# Antibody replacements against a Methylopumilus anti-sigma regulatory factor

A lone phenylalanine stands out among the polar, charged and aliphatic residues of this site, which spans strands, helices and loops of an anti-sigma regulatory factor from Methylopumilus.

Target sequence: MGLNNMNALKINLTKNISDLTILVTKLEQFFQENNTPSISMPMTLILEELYTNTITHGASDGRDVFIEINLGIDKDELIMTYKDNGIPFNVLELPEPDLNASIENREVGGLGVHYVKALTDSVEYEYVEKHNVLKMKKKLSG

Starting antibody Fv: VH: QVQLVQSGAEVKKPGASVKVSCKAFGYTFTNHTIHWVRQAPGQGLEWVGWINPYSGGTNYAQKFQGRVTMTRDTSISTAYMELSRLRSDDTAVYYCAREQLPSPGFEIWGQGTMVTVSS VL: DIQMTQSPSSVSASVGDRVTIACRASESIISYLNWYQQRPGKAPQLLIYAASNLESGVPSRFSGSGSGTDFTLTINSLQPEDFATYYCQQDYYAPYTFGGGTKLEIK

Structure prediction before any mutation:
């Protein structure tokens, strides 16, 4: 048996909310195949919030929106990249949510910033070639 | 002028290896997945695999597992595909292609590299 | 692996005709379907992505439709430059397989 491609995953999503079931299924399979099933839920939370931000903010001018998610595991480091072609929007510039505020007073999308900062070790944002790019890293051992 | 420029045609004997290069121009190389697709003479298109130039992560069609290796050198914006233990049915034009990110589809293709495997 | 079946394998048509090419996936790929045109001796060129979106610079006589497992490429009012081979491709799940191609020939 030769080396296989279980160390990398690419997921394409559209603005169709039903695509999120695909995300969950593919993440669970990927992390199970890489013997790290416990991080599937935390990474799914991040990616769902990023997706929601894209749909809420990135498609506000009515454009067709496409999302690409890349995951790679190199030894004990997860590299995760989230890309969308929405309007320029740096999710890291959103205020962190006031978790003591009522639901009515919480800003939309602030939970994604919270999850990224709490659940990853590094994050970078850039807007390049007409798309938003969020690059995240997480040490898996620990 | 976004483009992919591939290395020249190769003639190889069965059992040898070939390494095809694909140099990117006019864009940020690490932001776009590079796919490899081959086409035997008179035949259709066959996906070989992809490489993510940012992470170095790869994904190969099962048919090529164990014989193909995709790499990149980000300092010169170049992707490589190496195919080993060549057989006569590996004779094909090998293309590299870039995704239109994050839109799906391979928008930019290299010119192709003819690899001929003959005894 | 997701199998992609194109039909017909070839079609003869005249300039001005309307042509329809079918592509069927062995399992649902939702709308993760691309169409390519390949002229003899040239690399493929993207025509349509995500089932129905025209790539920039592609004439409006080309259109794509379908979702799930059944997809169609339609060329209205064929032009001389449209005589080529057409491939569908899914990019829902690797390996990103292509259909067998449809050769469109001048009658």
């Amino acid at each position: 048996m030769g080396l296989n491609n279980m160390n990398a995953l690419k997921i394409n999503l559209t603005k169709n909310i039903s695509d999120l079931t695909i995300l969950v299924t593919k993440l669970e399979q990927f992390f199970q195949e890489n013997n790290t099933p416990s991080i599937s839920m935390p990474m799914t939370l991040i990616l769902e919030e990023l997706y929601t931000n894209t749909i809420t903010h990135g498609a506000s001018d009515g454009r067709d929106v496409f999302i690409e998610i890349n995951l790679g595991i190199d030894k004990d480091e997860l590299i995760m990249t989230y890309k969308d072609n929405g309007i320029p929007f740096n999710v890291l510039e959103l205020p962190e949510p006031d978790l003591n505020a009522s639901i009515e007073n919480r800003e939309v999308g602030g939970l994604g910033v919270h999850y990224v900062k709490a659940l990853t070790d590094s994050v970078e944002y850039e807007y390049v070639e007409k798309h938003n790019v969020l690059k995240m890293k997480k040490k898996l051992s620990g | 002028q976004v483009q992919l420029v591939q290395s020249g045609a190769e003639v190889k004997k069965p059992g040898a290896s070939v390494k095809v290069s694909c140099k990117a121009f006019g864009y940020t190389f690490t932001n776009h997945t590079i796919h490899w697709v081959r086409q035997a003479p008179g035949q259709g298109l066959e996906w070989v695999g992809w490489i993510n130039p940012y992470s170095g992560g790869t994904n190969y069609a099962q048919k090529f597992q164990g014989r193909v290796t995709m790499t990149r050198d980000t300092s010169i914006s170049t992707a490589y595909m190496e195919l080993s233990r060549l057989r006569s049915d590996d004779t094909a034009v090998y293309y590299c292609a870039r995704e239109q990110l994050p839109s799906p589809g391979f928008e930019i293709w290299g010119q192709g590299t003819m690899v001929t495997v003959s005894s | 692996d997701i199998q992609m079946t194109q039909s017909p394998s070839s079609v003869s048509a005249s300039v001005g005709d309307r042509v329809t090419i079918a592509c069927r996936a062995s399992e649902s790929i939702i709308s993760y379907l691309n169409w390519y045109q390949q002229r003899p001796g040239k690399a493929p060129q993207l025509l349509i992505y995500a089932a129905s979106n025209l790539e920039s610079g592609v004439p409006s006589r080309f259109s794509g439709s379908g979702s799930g497992t059944d997809f169609t490429l339609t060329i209205n009012s064929l032009q001389p430059e449209d005589f080529a081979t057409y491939y569908c491709q899914q990019d829902y799940y690797a390996p990103y397989t292509f259909g067998g191609g449809t050769k469109l020939e001048i009658k």

All structures and binding outcomes here were predicted, not measured. Antibody residues carry the prefix VH or VL, and unprefixed residues belong to the target. Numbering is sequential along each chain. Each variant was made from, and compared with, the best design so far, called the reference.

## 1. VH S55F

VH S55, in CDR-H2, had no assignable contacts because the starting antibody could not be placed reliably on the target. Phenylalanine brought a large predicted gain and gave a new reference. Its ring lay against A8, L71 and G72, a nonpolar strand patch that probably offered an anchor a small polar serine could not use.

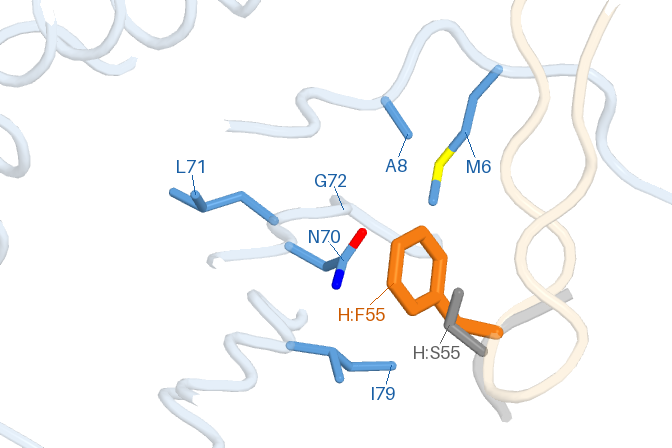
VH S55F near A8, L71 and G72, with the old side chain gray, the new one orange and target residues blue. Each close-up shows one of several predicted models, with close polar atoms joined by dashes; only those that persist from model to model count as bonds in the text.

## 2. VL Y93D

VL Y93, in CDR-L3, only grazed the helix residue K26. Aspartate was predicted to improve binding and was kept. It formed a salt bridge with K26, suggesting that a complementary charge suited this lysine better than a loosely placed ring. VL Y96 also gained packing against K10.

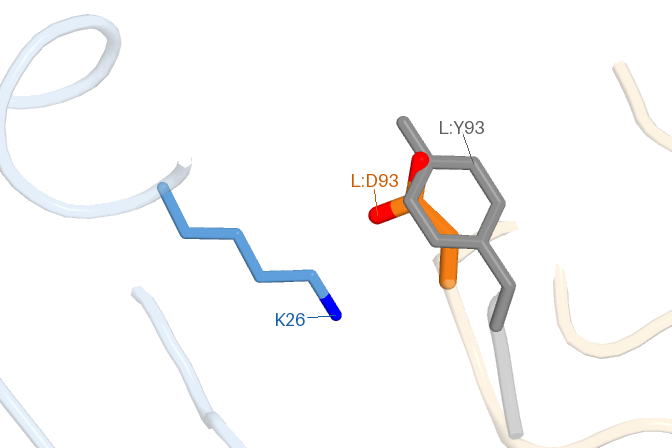
VL Y93D beside target K26.

## 3. VH T33Q

VH T33, in CDR-H1, made marginal contact with K10, E68 and N70. Glutamine left predicted binding about the same, and the reference stood. A hydrogen bond to N70 and other new contacts may have been offset by losses between VL and N12 and L13.

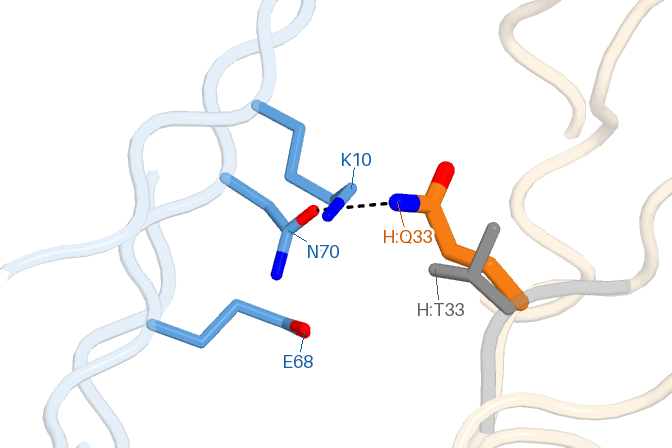
VH T33Q with target K10, E68 and N70.

## 4. VH L101F

VH L101, in CDR-H3, rested against K83 and H131 and made a backbone hydrogen bond to the latter. Phenylalanine performed comparably in silico and was not adopted. The ring reached additional residues, including F66, I67 and N85, but VL Y32 lost its hold on L13 and T14. Extra bulk seemed to trade one set of contacts for another.

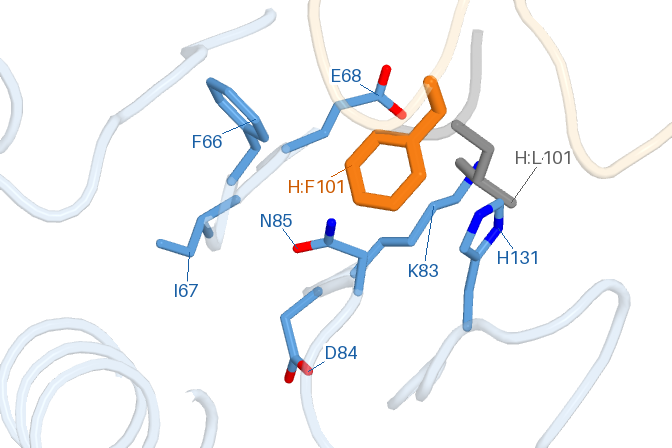
VH L101F among target F66, I67, K83, N85 and H131.

## 5. VL I30R

VL I30, in CDR-L1, brushed the helix at D19 and I22. Predicted binding was stronger with arginine, which entered the reference. It formed a salt bridge with D19, hydrogen-bonded to T21 and the S18 backbone, and lay along I22. Its reach and positive tip probably outweighed the loss of a backbone hydrogen bond from VL D91 to N12.

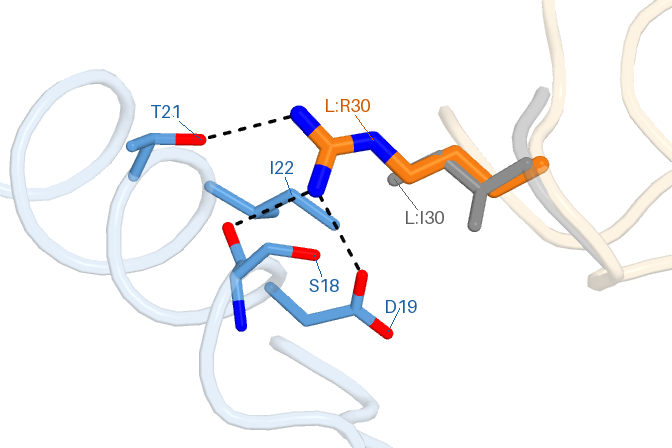
VL I30R alongside target S18, D19, T21 and I22.

## 6. VH T33Y and VH T58A

In the reference, VH T33 packed against K10, and VH T58 in CDR-H2 made a backbone hydrogen bond to N5. The double replacement underperformed in silico and was dropped. Tyrosine contacted K10 and hydrogen-bonded to N70, while alanine scarcely reached N4 and N5. VH W50 lost its packing with L9 and K10, and VH N52 its bond to N70. The ring may have crowded these neighbors, though neither replacement was tested alone.

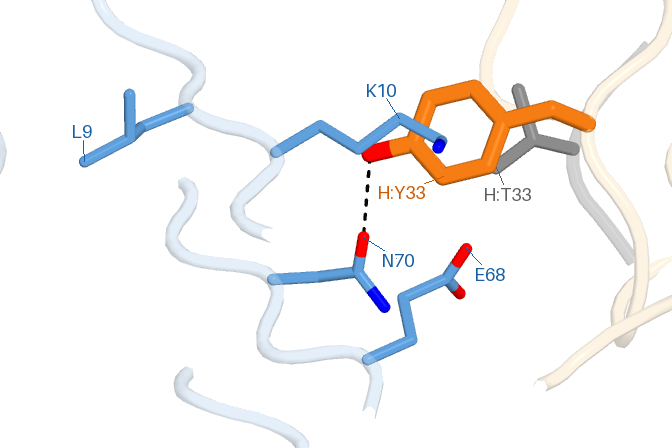
VH T33Y near target L9, K10, E68 and N70.

## 7. VL Y32E

VL Y32, in CDR-L1, lay across N12, L13, T14, D19 and I22, hydrogen-bonding to D19 and the backbones of N12 and T14. Glutamate was predicted to impair binding, so tyrosine stayed. Only a faint contact with N12 survived at this position, and VL R30 lost its bonds to S18 and T21. Glutamate likely lacked the surface to bridge strand and helix, and D19 may have repelled it.

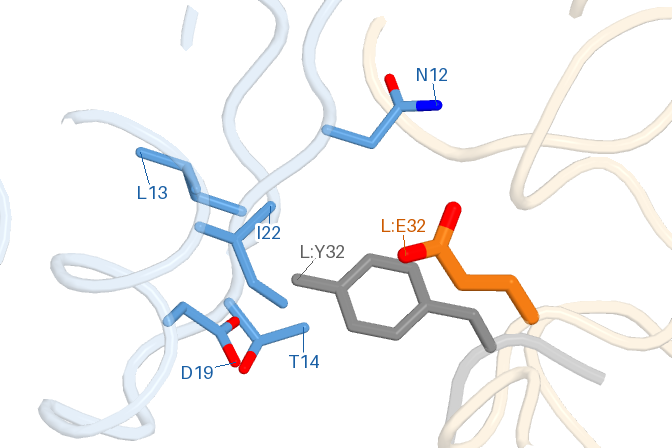
VL Y32E with target N12, L13, T14, D19 and I22.

## 8. VH H32Y and VH N52F

VH H32 in CDR-H1 hydrogen-bonded to E129, and VH N52 in CDR-H2 to N70. This variant outperformed the reference in silico and took its place. Tyrosine kept the E129 bond and added packing against E129 and H131, while phenylalanine covered N70 and T81. VH N31 also gained a hydrogen bond to K135. Broader packing plausibly helped, but the two contributions could not be separated.

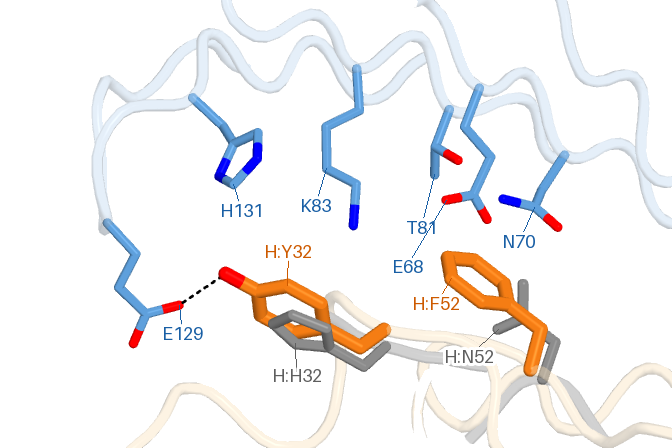
VH H32Y and VH N52F with target N70, T81, E129 and H131.

## 9. VH Y54V and VL Y96N

VH Y54, in CDR-H2, leaned on I79, T81 and K135, whereas VL Y96, in CDR-L3, only skimmed K10 and N12. The result was a predicted loss, and neither replacement was kept. Valine hardly reached I79 and K135, and asparagine made no lasting target contact. Lost ring packing over the strands was a likely cause, although the VL change could also have mattered.

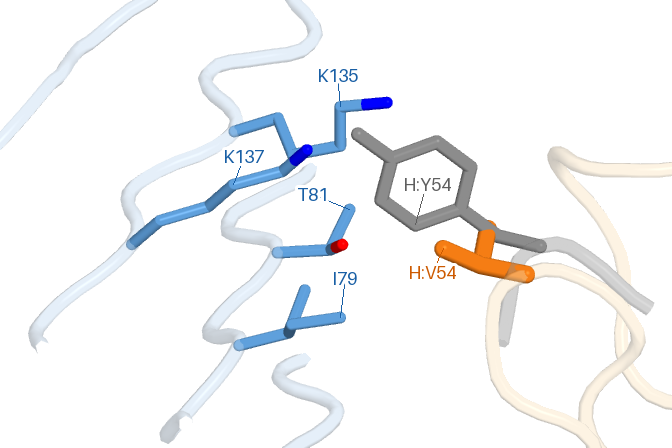
VH Y54V near target I79, T81, K135 and K137.

## 10. VH Y32V and VL D91N

VH Y32 hydrogen-bonded to E129 and packed against it and H131, while VL D91, in CDR-L3, made a backbone hydrogen bond to N12. Together the replacements yielded a predicted gain, and both were carried forward.

Their own contacts did not explain it: valine just reached K83, and asparagine just reached N12. In CDR-H3, however, VH E99 gained a hydrogen bond to N12, and VH Q100 bonded to K83 and packed against H131. The benefit may have come indirectly, through that loop settling differently.

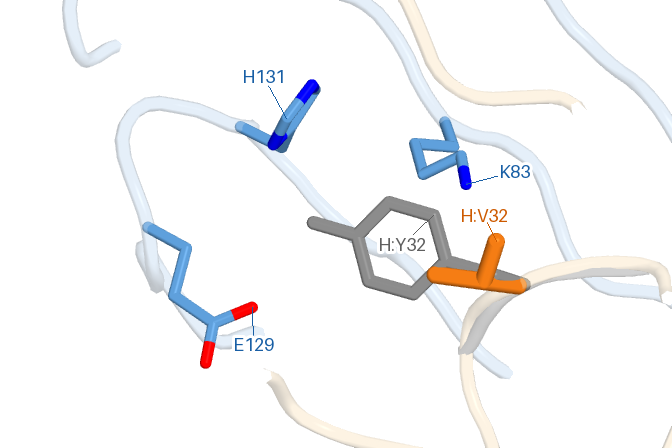
VH Y32V with target K83, E129 and H131.

## 11. VH L101K and VL A50R

VH L101 nestled among F66, I67, K83, D84, N85 and H131, and VL A50, in CDR-L2, touched F66. Predicted binding was weaker, leaving the reference unchanged. Lysine hydrogen-bonded to N12 and arginine formed a salt bridge with D64, but lysine gave up much of the leucine's packing, and VL Y32 lost contact with L13 and T14. The new polar contacts apparently did not repay those losses and the cost of fitting long, charged side chains around F66.

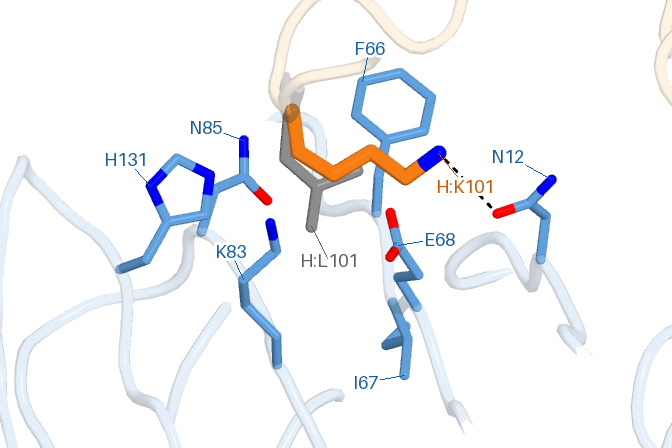
VH L101K among target N12, F66, E68, K83 and H131.

## 12. VH V32D

VH V32 had only a glancing contact with K83. Aspartate was about neutral in silico, so valine remained. The new carboxylate formed a salt bridge with K83 but sat close to E129, and VH Q100 lost its K83 bond. These effects may have cancelled.

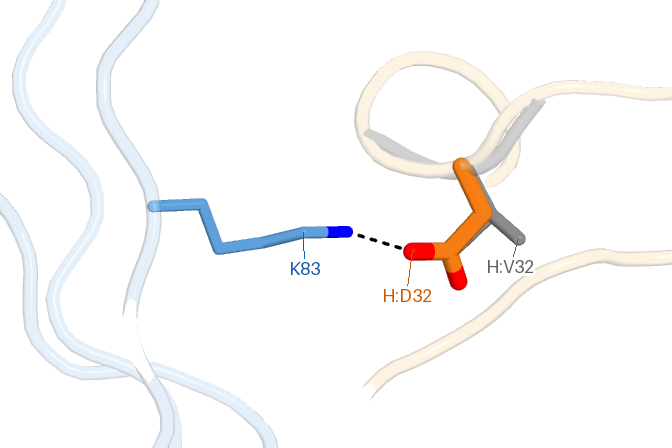
VH V32D beside target K83.

## 13. VH E99D

VH E99 formed a salt bridge with K10 and a hydrogen bond to N12, close to the like charge of E68. Shortening it made little difference to predicted binding, and glutamate was retained. Aspartate lost the N12 bond but still paired with K10 near E68, suggesting that exact length mattered little while the charge pair held.

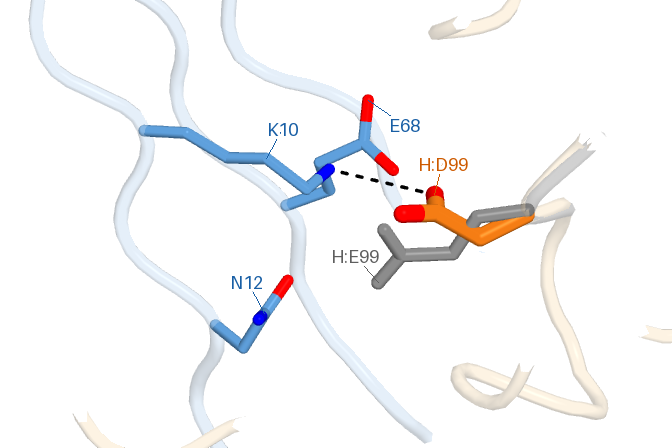
VH E99D with target K10, N12 and E68.

## 14. VH F52H and VH F55N

VH F52 covered N70 and T81, and VH F55 covered N70, L71, G72 and I79. The polar pair caused a large predicted loss and was discarded. The antibody could no longer be placed reliably, so no new contacts could be read. This echoed the starting design, also polar at VH position 55, and was consistent with losing a hydrophobic anchor, though the histidine's share was unknown.

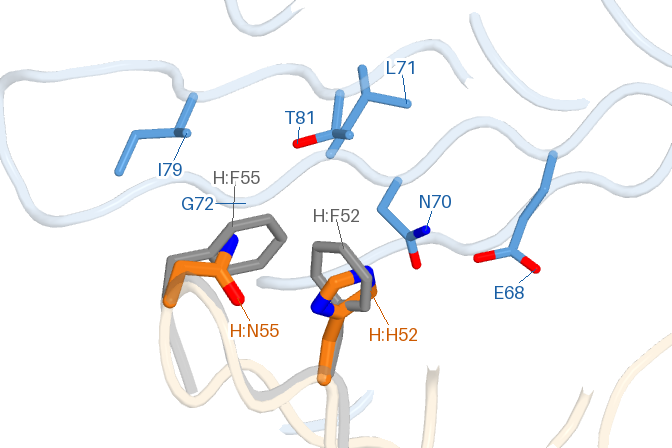
VH F52H and VH F55N, laid onto the reference's pose, near target N70, L71, G72, I79 and T81.

## 15. VH Y54F and VH F55M

VH Y54 rested on I79 and K135, next to the patch under VH F55. The variant roughly matched the reference in silico and was not adopted. Phenylalanine preserved both tyrosine contacts, and methionine packed against N70, L71 and I79. The hydroxyl therefore seemed dispensable, and a flexible hydrophobic chain appeared able to stand in for the neighboring ring.

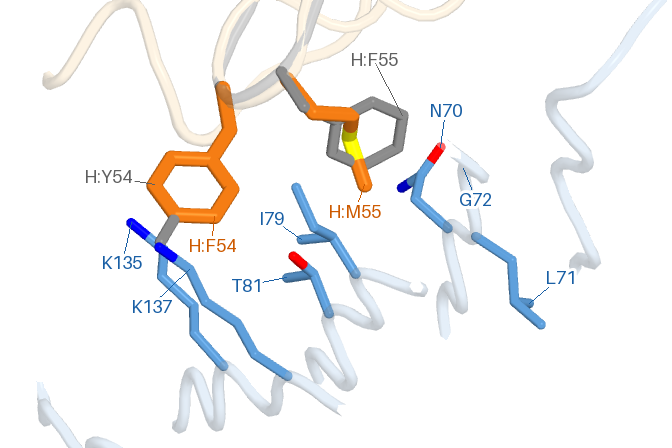
VH Y54F and VH F55M with target N70, L71, I79 and K135.

## The resulting design and what the target favored

Variant 10 was the best design overall, with a confidently modelled interface and far stronger predicted binding than the start. It carried VH H32V, VH N52F, VH S55F, VL I30R, VL D91N and VL Y93D.

Final sequences: VH: QVQLVQSGAEVKKPGASVKVSCKAFGYTFTNVTIHWVRQAPGQGLEWVGWIFPYFGGTNYAQKFQGRVTMTRDTSISTAYMELSRLRSDDTAVYYCAREQLPSPGFEIWGQGTMVTVSS VL: DIQMTQSPSSVSASVGDRVTIACRASESIRSYLNWYQQRPGKAPQLLIYAASNLESGVPSRFSGSGSGTDFTLTINSLQPEDFATYYCQQNYDAPYTFGGGTKLEIK

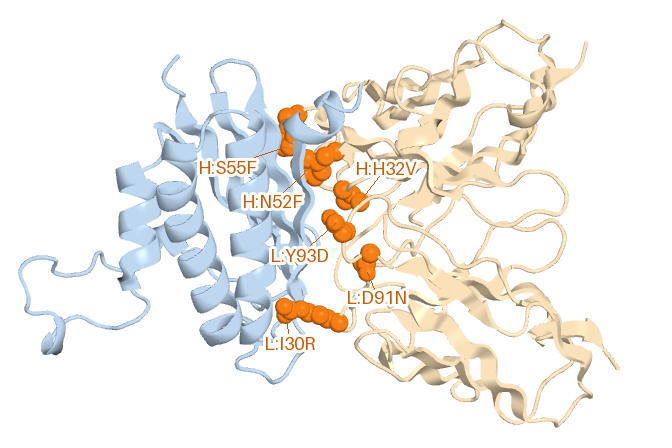
The final complex, with the target pale blue, the antibody pale orange and side chains that differ from the start as orange spheres.

Above all, the predictions favored a hydrophobic CDR-H2 over the strands bearing N70, L71, G72, I79 and T81. That meant a large nonpolar side chain at VH 55, accompanied by rings at VH 52 and VH 54. Along the helix they favored complementary charges, with VL R30 facing D19 and VL D93 facing K26, while VL Y32 linked helix and strand. In CDR-H3, leucine or phenylalanine at VH 101 suited the area between F66 and H131, and either acid at VH 99 paired with K10.

The predictions disfavored making the CDR-H2 rings small or polar, putting an acid at VL 32, and placing two long cations around F66. A bulky ring at VH 33 was also suspect. Apart from the acid, these warnings came from paired replacements. New hydrogen bonds and salt bridges often brought no predicted gain when established contacts, especially those of VL Y32, were lost in exchange.